Recognition of a Schlafen AlbA-2 domain-containing protein by a nanobody

Target, a Schlafen AlbA-2 domain-containing protein from Algoriphagus, or possibly one domain of it: MYSEKIIQEFVNKLIKEKEGKCLDFKQKITSKSKIAKTISALANTEGGYLVIGISDQKKIIGIDPDEEAFMIESANEEYCTPKASIYMEEVKFLDKVESENPVLIEKTILLVKIEKSILEKIYCKQPNGELKAFHRVNDKTLAY

Starting nanobody (VHH): EVQLVESGGGLVQAGGSLRLSCVASGITFRDKENAWYRQPPGNERDWVATIDDEEIYYADSVKGRFTVSRDNAKNTLYLQMNSLEPEDTATYYCWDDYRSIWGQGTLVTVSS

Computed backbone of the complex, before any changes:
């Protein structure tokens, strides 16, 4: 309860920030290969956060945290070499649904911390078998 | 249970065409990334084409001859192969990125 409030406040602070070298928002993960590039880029630049369950309009929309965590873990294991150092935490919010009978609905997001890789670049496997490293340029994930 | 089932392979003469299909069950192709791969006899599996809702990519060796498409309502991935060459002889596999699964493959033999 007490630590959950602190993490909620931290996420709310992140939502007010623009995406950049150290921060990326996603609604949900639908491609392991694509999110692996984001993982590589954050790790190769300065580390940072990936927040899953946030709309393009910066609204908390919620996700299945077990499914999204599995997608992140699988992307790291299957596509990144070496594997990035990743920590994940589920964060729950109450959202008010406006209607004739307003109700509170619990929505969960996944906060992913990706540590900066100091010793070597994190590479991603490409379909043709090649390895490419990525980095952040502002809010974009680009190959070196 | 998640399954990918390819069909449409067979024997064709060089210059001919084939259309491969991959039907998914237990998963939905909509919003996902899917691909075709092929394994020539005695060789490793090579990437052919990738498709999602936004983009399509092809290996250089098949550009202009092969077309990948997807019918999300039928949950089916297609590979239209035109101007086939003997070097296109391979077992063709359907791939789903989301579940990291392969189909059983369908054999394409191109005779000269």
């Amino acid at each position: 309860m007490y630590s959950e409030k602190i993490i909620q406040e931290f996420v709310n602070k992140l939502i007010k920030e623009k995406e950049g070298k150290c921060l990326d928002f996603k609604q949900k993960i639908t491609s392991k290969s694509k999110i692996a590039k984001t993982i590589s880029a954050l790790a190769n630049t300065e580390g940072g956060y990936l927040v899953i369950g946030i709309s393009d309009q910066k609204k908390i929309i919620g996700i299945d945290p077990d499914e999204e965590a599995f997608m992140i873990e699988s992307a790291n294991e299957e596509y990144c070499t070496p594997k990035a150092s990743i920590y994940m935490e589920e964060v729950k919010f109450l959202d008010k649904v406006e209607s004739e009978n307003p109700v509170l609905i619990e929505k969960t997001i996944l906060l992913v911390k990706i540590e900066k890789s100091i010793l070597e670049k994190i590479y991603c496997k490409q379909p043709n078998g090649e390895l490419k490293a990525f980095h952040r340029v502002n809010d974009k994930t680009l190959a070196y | 249970e998640v399954q990918l089932v390819e069909s449409g392979g067979g024997l064709v003469q060089a210059g001919g065409s084939l259309r491969l299909s991959c039907v998914a069950s237990g998963i939905t192709f909509r919003d996902k990334e899917n691909a075709w791969y092929r394994q020539p006899p005695g060789n490793e599996r090579d990437w052919v084409a990738t498709i999602d809702d936004e983009e399509i990519y092809y290996a250089d060796s098949v550009k202009g001859r092969f077309t990948v498409s997807r019918d999300n309502a039928k949950n089916t991935l297609y590979l239209q192969m035109n101007s086939l060459e003997p070097e296109d002889t391979a077992t063709y596999y359907c791939w789903d990125d989301y579940r990291s699964i392969w189909g059983q493959g369908t054999l394409v033999t191109v005779s000269s």

The site centred on target residues K28 to K34, a lysine-rich stretch running from a loop into a helix. Nearby lay the target's helical E67, E68, F70, M71, E78 and Y79, and its loop residue P127. Numbering is sequential along each chain and follows no antibody scheme. All complexes were modelled, and all binding outcomes are predictions drawn from those models.

At the start, the binder's CDR1 hydrogen-bonded through E33 to target S31 and S33, CDR2 formed salt bridges through D52 and E54 with target K34, and CDR3 reached target K32, E67, M71 and Y79. Framework W47 rested on target P127. Each candidate was made from the best design so far, called the template. Edits always refer to the binder; both chains have a K32.

Candidate 1. S100V replaced a CDR3 serine that hydrogen-bonded to target K32. Introduced into the template, the edit produced a predicted loss in binding. No reliable placement emerged for the variant. Valine has no hydroxyl to offer a polar partner, and its branched side chain may have fitted the loop poorly.

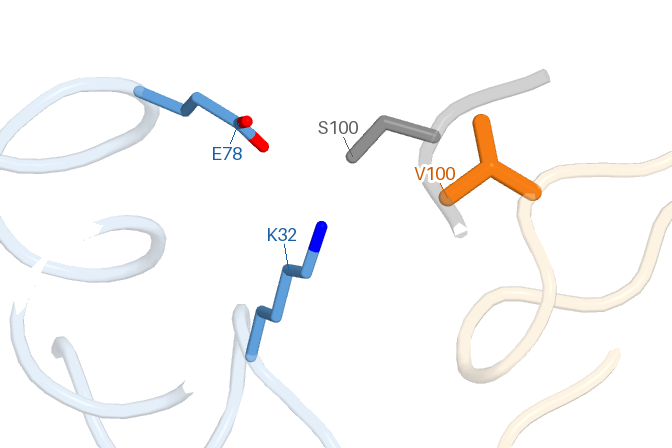
S100V with target K32 and E78, showing the old side chain in gray, the new one in orange and target residues in blue. The close-ups each come from a single predicted structure, whose polar contacts are dashed; the text goes by what most predictions agree on, which may be fewer bonds.

Candidate 2. D31Q changed a CDR1 aspartate that only grazed target T30. Predicted affinity, with the template as reference, was roughly maintained. The glutamine also just brushed T30. Elsewhere, binder E55 gained a salt bridge with target K34, and binder E33 and Y98 settled against target S31 and E67, respectively. These additions brought no clear advantage, and the template was kept.

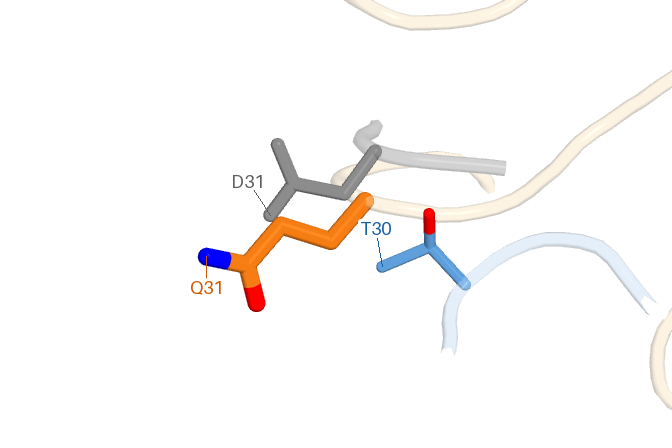
D31Q beside target T30.

Candidate 3. Y98V/R99D altered adjacent CDR3 residues. Y98 had hydrogen-bonded to target E67 and lain against M71, whereas R99 had no lasting contact. Modelled engagement of the target waned, and the binding geometry became uncertain. Valine offers much less surface than an aromatic ring, but the charge reversal next door could equally have been responsible.

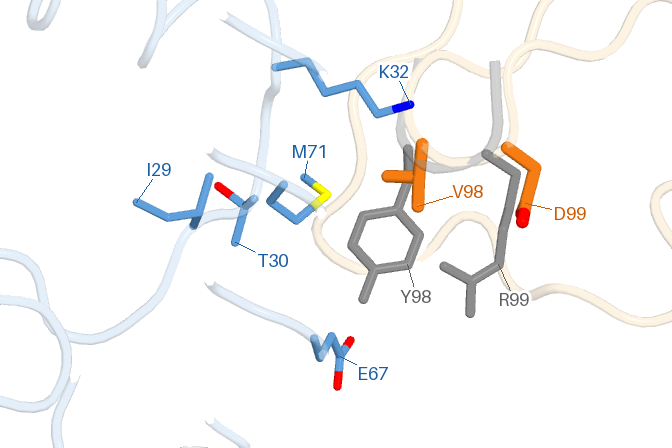
Y98V/R99D with target I29, T30, K32, E67 and M71.

Candidate 4. R99D alone reversed the charge of that arginine, which had no steady partner on the target. The edit produced a predicted loss in binding, again without a dependable model of the complex. It was therefore harmful even with Y98 intact. Direct contacts did not explain this, although the arginine may have helped to shape CDR3.

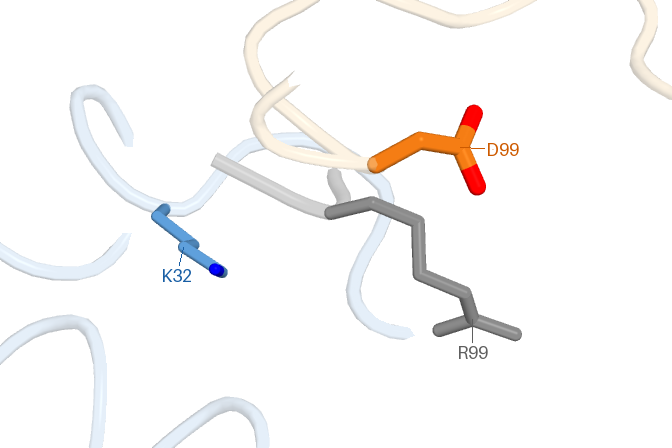
R99D with target K32.

Candidate 5. D31L put a hydrophobic side chain in place of the CDR1 aspartate at the edge of target T30. Computed affinity decreased relative to the template, and the variant found no convincing position on the target. So faint an original contact gave little explanation for the loss.

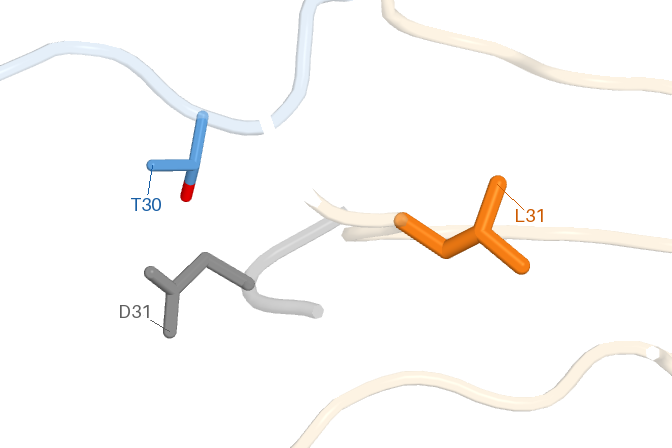
D31L beside target T30, with the variant laid onto the template's pose.

Candidate 6. D97E lengthened a CDR3 acid by one methylene. The aspartate had lain against target K32 and hydrogen-bonded to its backbone and to target Y79. Predicted engagement intensified, and the variant became the template. The glutamate kept those interactions, packed against Y79, and added hydrogen bonds to the backbone and side chain of target S33 and from its own backbone to K32. Binder E55 gained a salt bridge with target K34, while S100 lost its bond to target K32. The extra reach probably seated the carboxylate better near the start of the target helix, where free backbone NH groups suit a negative charge.

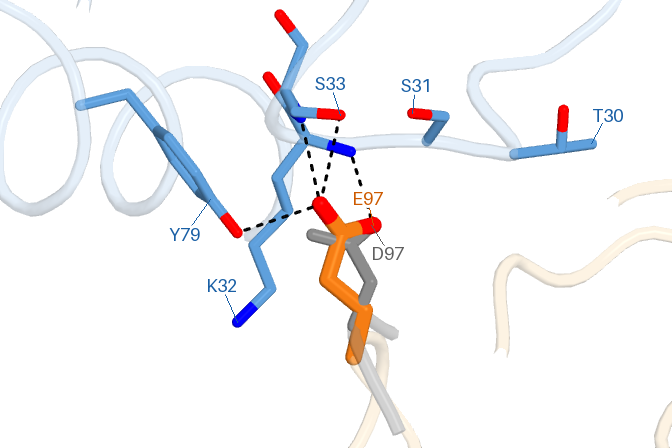
D97E with target T30, S31, K32, S33 and Y79.

Candidate 7. D53P/E55G removed two acids from CDR2. D53 had no regular partner, and E55 had formed a salt bridge with target K34. Introduced into the template, the pair produced a predicted gain in binding and was carried forward. P53 packed against target T30, while G55 made no lasting contact. Binder K32, in CDR1, now hydrogen-bonded to the backbone of target I29 and lay against T30 and M71. Proline restricts a backbone and glycine permits unusual angles, so together they may have favored a better-fitting turn. Neither edit could be credited separately.

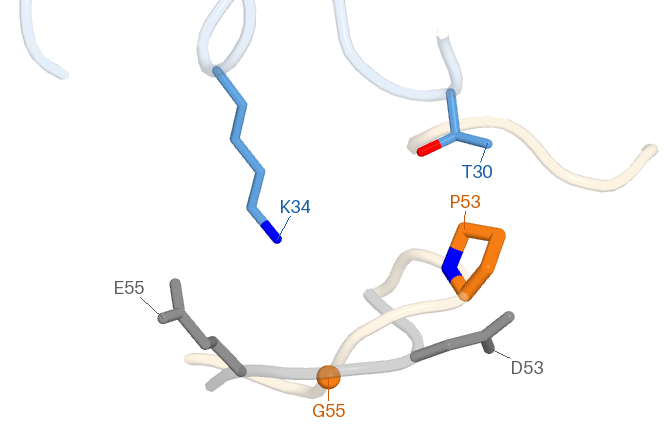
D53P/E55G with target T30 and K34.

Candidate 8. D31Q was tried again on the new template, where the aspartate still only skimmed target T30. Predicted affinity decreased sharply. The glutamine made the same marginal contact, leaving the loss unexplained at the interface. An edit tolerated in the starting design was costly here, which suggested that the role of position 31 depended on the surrounding loops.

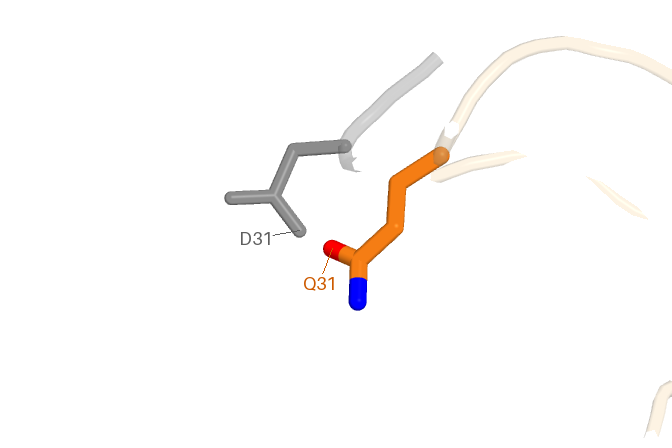
D31Q, with no target residue close enough to be drawn.

Candidate 9. D31R/D52E reversed the charge next to target T30 and lengthened the CDR2 acid that paired with target K34. Modelled engagement waned greatly. R31 scarcely reached T30; E52 kept the salt bridge and added a hydrogen bond to T30. Binder Y57, however, lost the hydrogen bond and packing it had by then made with K34. The longer acid may have disturbed the arrangement around that lysine, though losing D31 had already proved costly in this template.

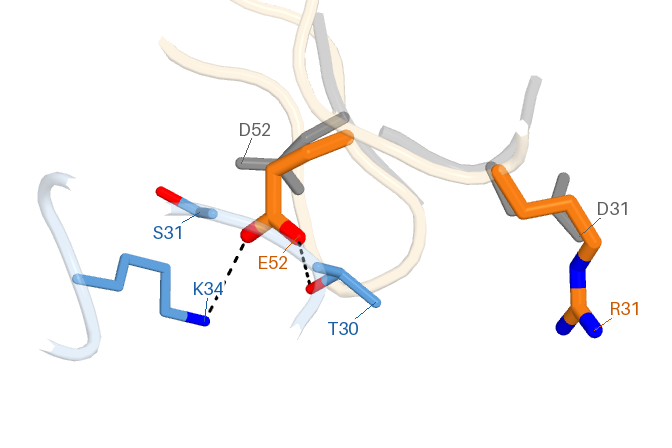
D31R/D52E with target T30, S31 and K34.

Candidate 10. E33N/W95I changed CDR1 and CDR3 together. E33 had hydrogen-bonded to target S31 and S33, packed on S31, and made a backbone-to-backbone bond with T30; W95 had only a glancing contact with target Y79. The edits produced a large predicted loss in binding, and no trustworthy complex resulted. A shorter, neutral asparagine may have served the serines poorly, or removing the tryptophan may have unsettled the binder's own packing.

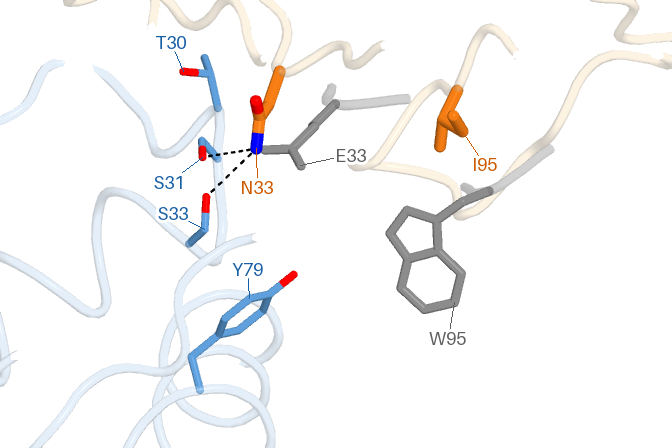
E33N/W95I with target T30, S31, S33 and Y79.

Candidate 11. K32L/D52W replaced two charged residues with hydrophobic ones. Binder K32 had formed a salt bridge with target E67 besides touching I29, T30 and M71, although it lay near the like-charged target K28. D52 had paired with target K34. Computed affinity decreased steeply, and the variant could not be placed with assurance. Neither replacement can form a salt bridge, and tryptophan may also have been too bulky; their separate effects were unresolved.

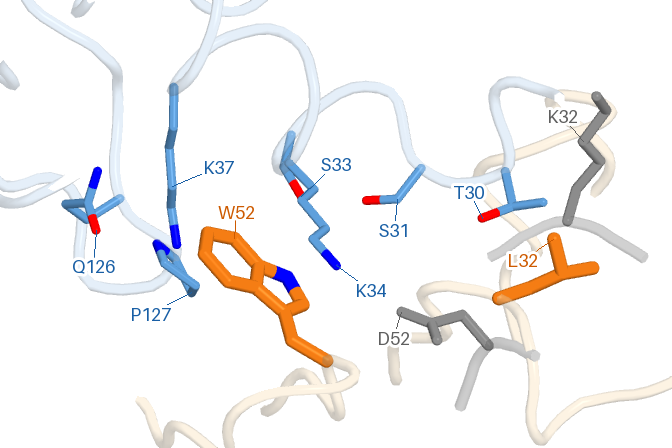
K32L/D52W with target T30, S31, S33, K34, K37, Q126 and P127.

Candidate 12. K32H/Y57F exchanged the same CDR1 lysine, the partner of target E67, and removed the hydroxyl from a CDR2 tyrosine that hydrogen-bonded to and lay along target K34. Predicted engagement waned severely. H32 still packed on T30, but offered E67 a hydrogen bond instead of a salt bridge and lost I29 and M71. F57 kept only the packing on K34. A short, largely neutral histidine was plausibly a poor substitute for lysine, although the Y57F edit could have contributed.

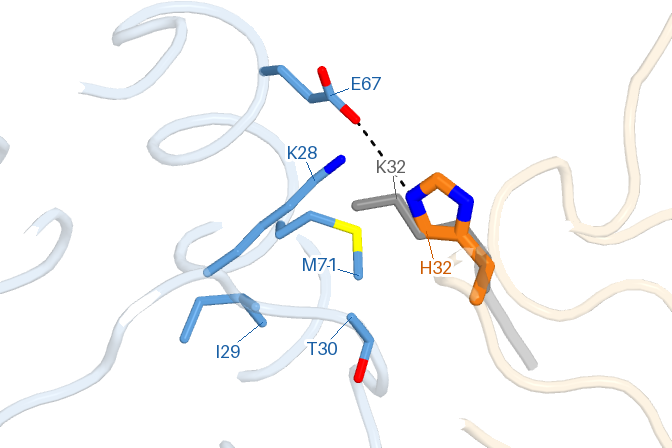
The K32H edit with target K28, I29, T30, E67 and M71.

Candidate 13. E97Q removed the charge from the CDR3 glutamate that lay against target S31, K32 and Y79 and hydrogen-bonded to Y79 and the K32–S33 backbone. The edit produced a predicted loss in binding. Glutamine stayed against S31 and K32 and bonded to the S33 side chain, but lost Y79 and the S33 backbone. Binder S100 also lost a hydrogen bond it had acquired with target E78. Since the two side chains are similar in length, the carboxylate itself appeared to matter.

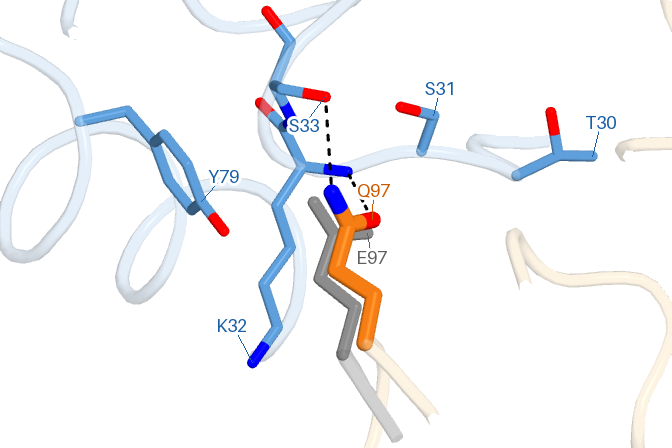
E97Q with target T30, S31, K32, S33 and Y79.

Candidate 14. E54G deleted a CDR2 side chain that formed a salt bridge with target K34. Predicted affinity, against the template, decreased greatly, and no well-defined complex was obtained. The cause may have been the lost negative charge near K34, or excess flexibility from a second glycine beside G55.

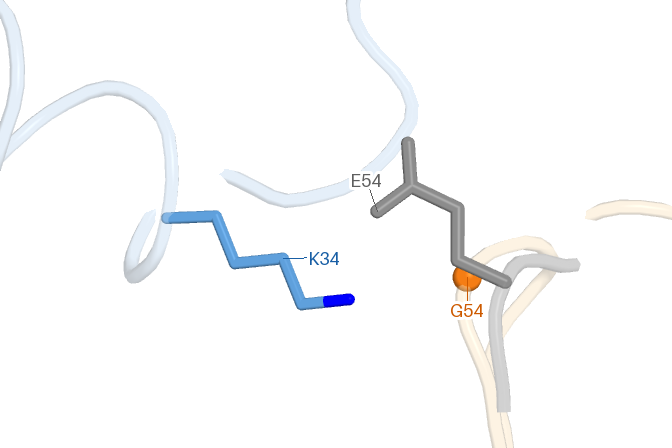
E54G with target K34, the variant laid onto the template's pose.

Candidate 15. E97G stripped away the side chain that spanned target S31, K32, S33 and Y79. Modelled engagement waned drastically, leaving the binder's position in doubt. The loss exceeded that with glutamine, probably because glycine gave up side-chain packing and hydrogen bonds as well as charge.

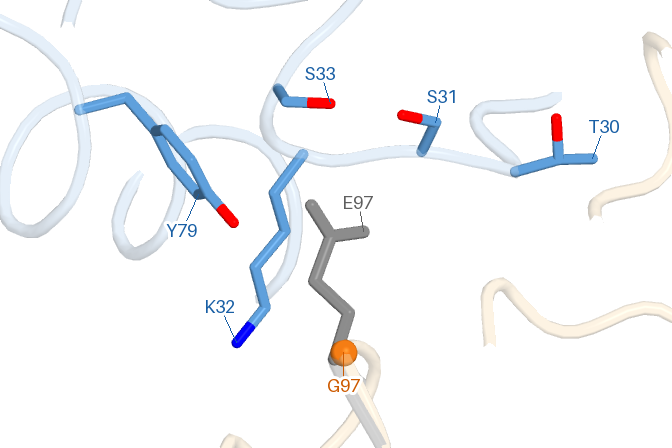
E97G with target T30, S31, K32, S33 and Y79, the variant laid onto the template's pose.

Candidate 16. Y57E substituted an acid for the CDR2 tyrosine that packed along target K34 and hydrogen-bonded to it. The edit produced a predicted gain in binding, and the variant became the template. Yet E57 hardly reached K34, binder E54 lost its salt bridge to that lysine, and S100 lost its bond to target E78. The contacts did not account for the gain. Longer-range attraction to the lysine-rich surface was one possibility.

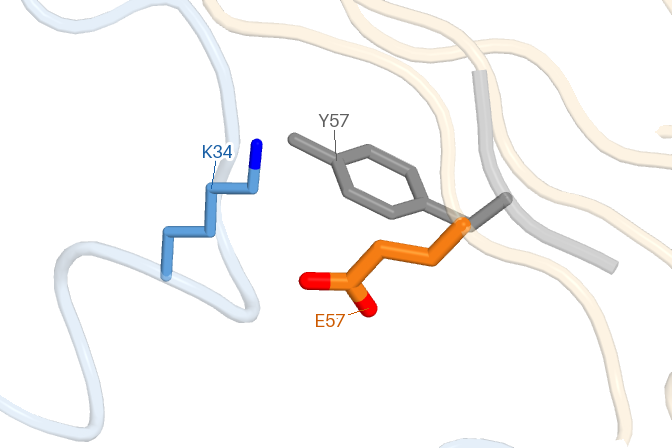
Y57E with target K34.

Candidate 17. Y98F removed the hydroxyl from the CDR3 ring, which now lay against target E67, F70 and M71 while its backbone hydrogen-bonded to target K32. Predicted affinity was essentially maintained, and the template kept its tyrosine. Phenylalanine reproduced all these contacts, suggesting that the ring mattered more than the hydroxyl.

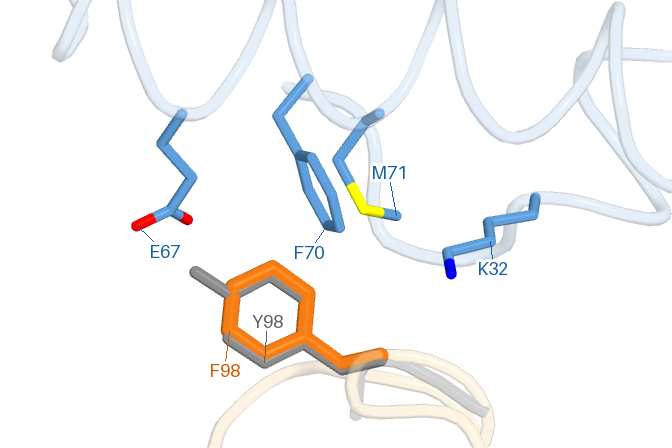
Y98F with target K32, E67, F70 and M71.

Candidate 18. E97R/Y98R placed arginines at the acid bound to target K32, S33 and Y79 and at the ring resting on target E67, F70 and M71. Computed engagement waned steeply, and no credible arrangement remained. Positive charge beside the target's lysines and the loss of aromatic packing were both likely penalties, though they were not separated.

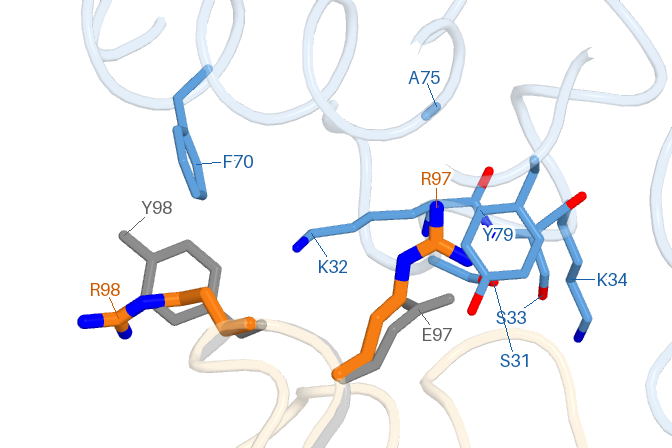
E97R/Y98R with target S31, K32, S33, K34, F70, A75 and Y79, the variant laid onto the template's pose.

The best design overall was candidate 16, carrying D53P/E55G/Y57E/D97E. It was predicted to bind far better than the start, although its modelled interface was only moderately certain.

Final nanobody: EVQLVESGGGLVQAGGSLRLSCVASGITFRDKENAWYRQPPGNERDWVATIDPEGIEYADSVKGRFTVSRDNAKNTLYLQMNSLEPEDTATYYCWDEYRSIWGQGTLVTVSS

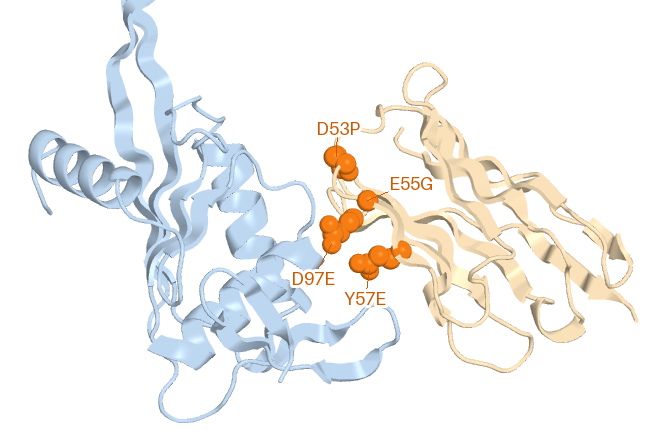
The final complex, with the target in pale blue, the binder in pale orange and the side chains that differ from the start as orange spheres.

For this target, the predictions favored glutamate at binder position 97, long enough to bridge the target's K32–S33 backbone and Y79, and an aromatic ring at 98 against target E67, F70 and M71. In CDR1, the best model used E33 against the target's serines and R30 and K32 as positive partners for target E67. In CDR2, it paired the short acid D52 with target K34 and set P53 against target T30, accompanied by G55 and E57. Framework W47 covered target P127. Of these, R30 and W47 were never varied, and K32, E33 and D52 were changed only alongside other edits.

The predictions disfavored neutralizing or removing the acid at 97, arginines at 97 and 98 together, hydrophobic residues at 32 and 52 together, glycine at 54, aspartate at 99 and valine at 100. They also favored keeping D31, which, like R99, mattered more than its contacts suggested. Around target K34, more salt bridges did not reliably mean better predicted binding.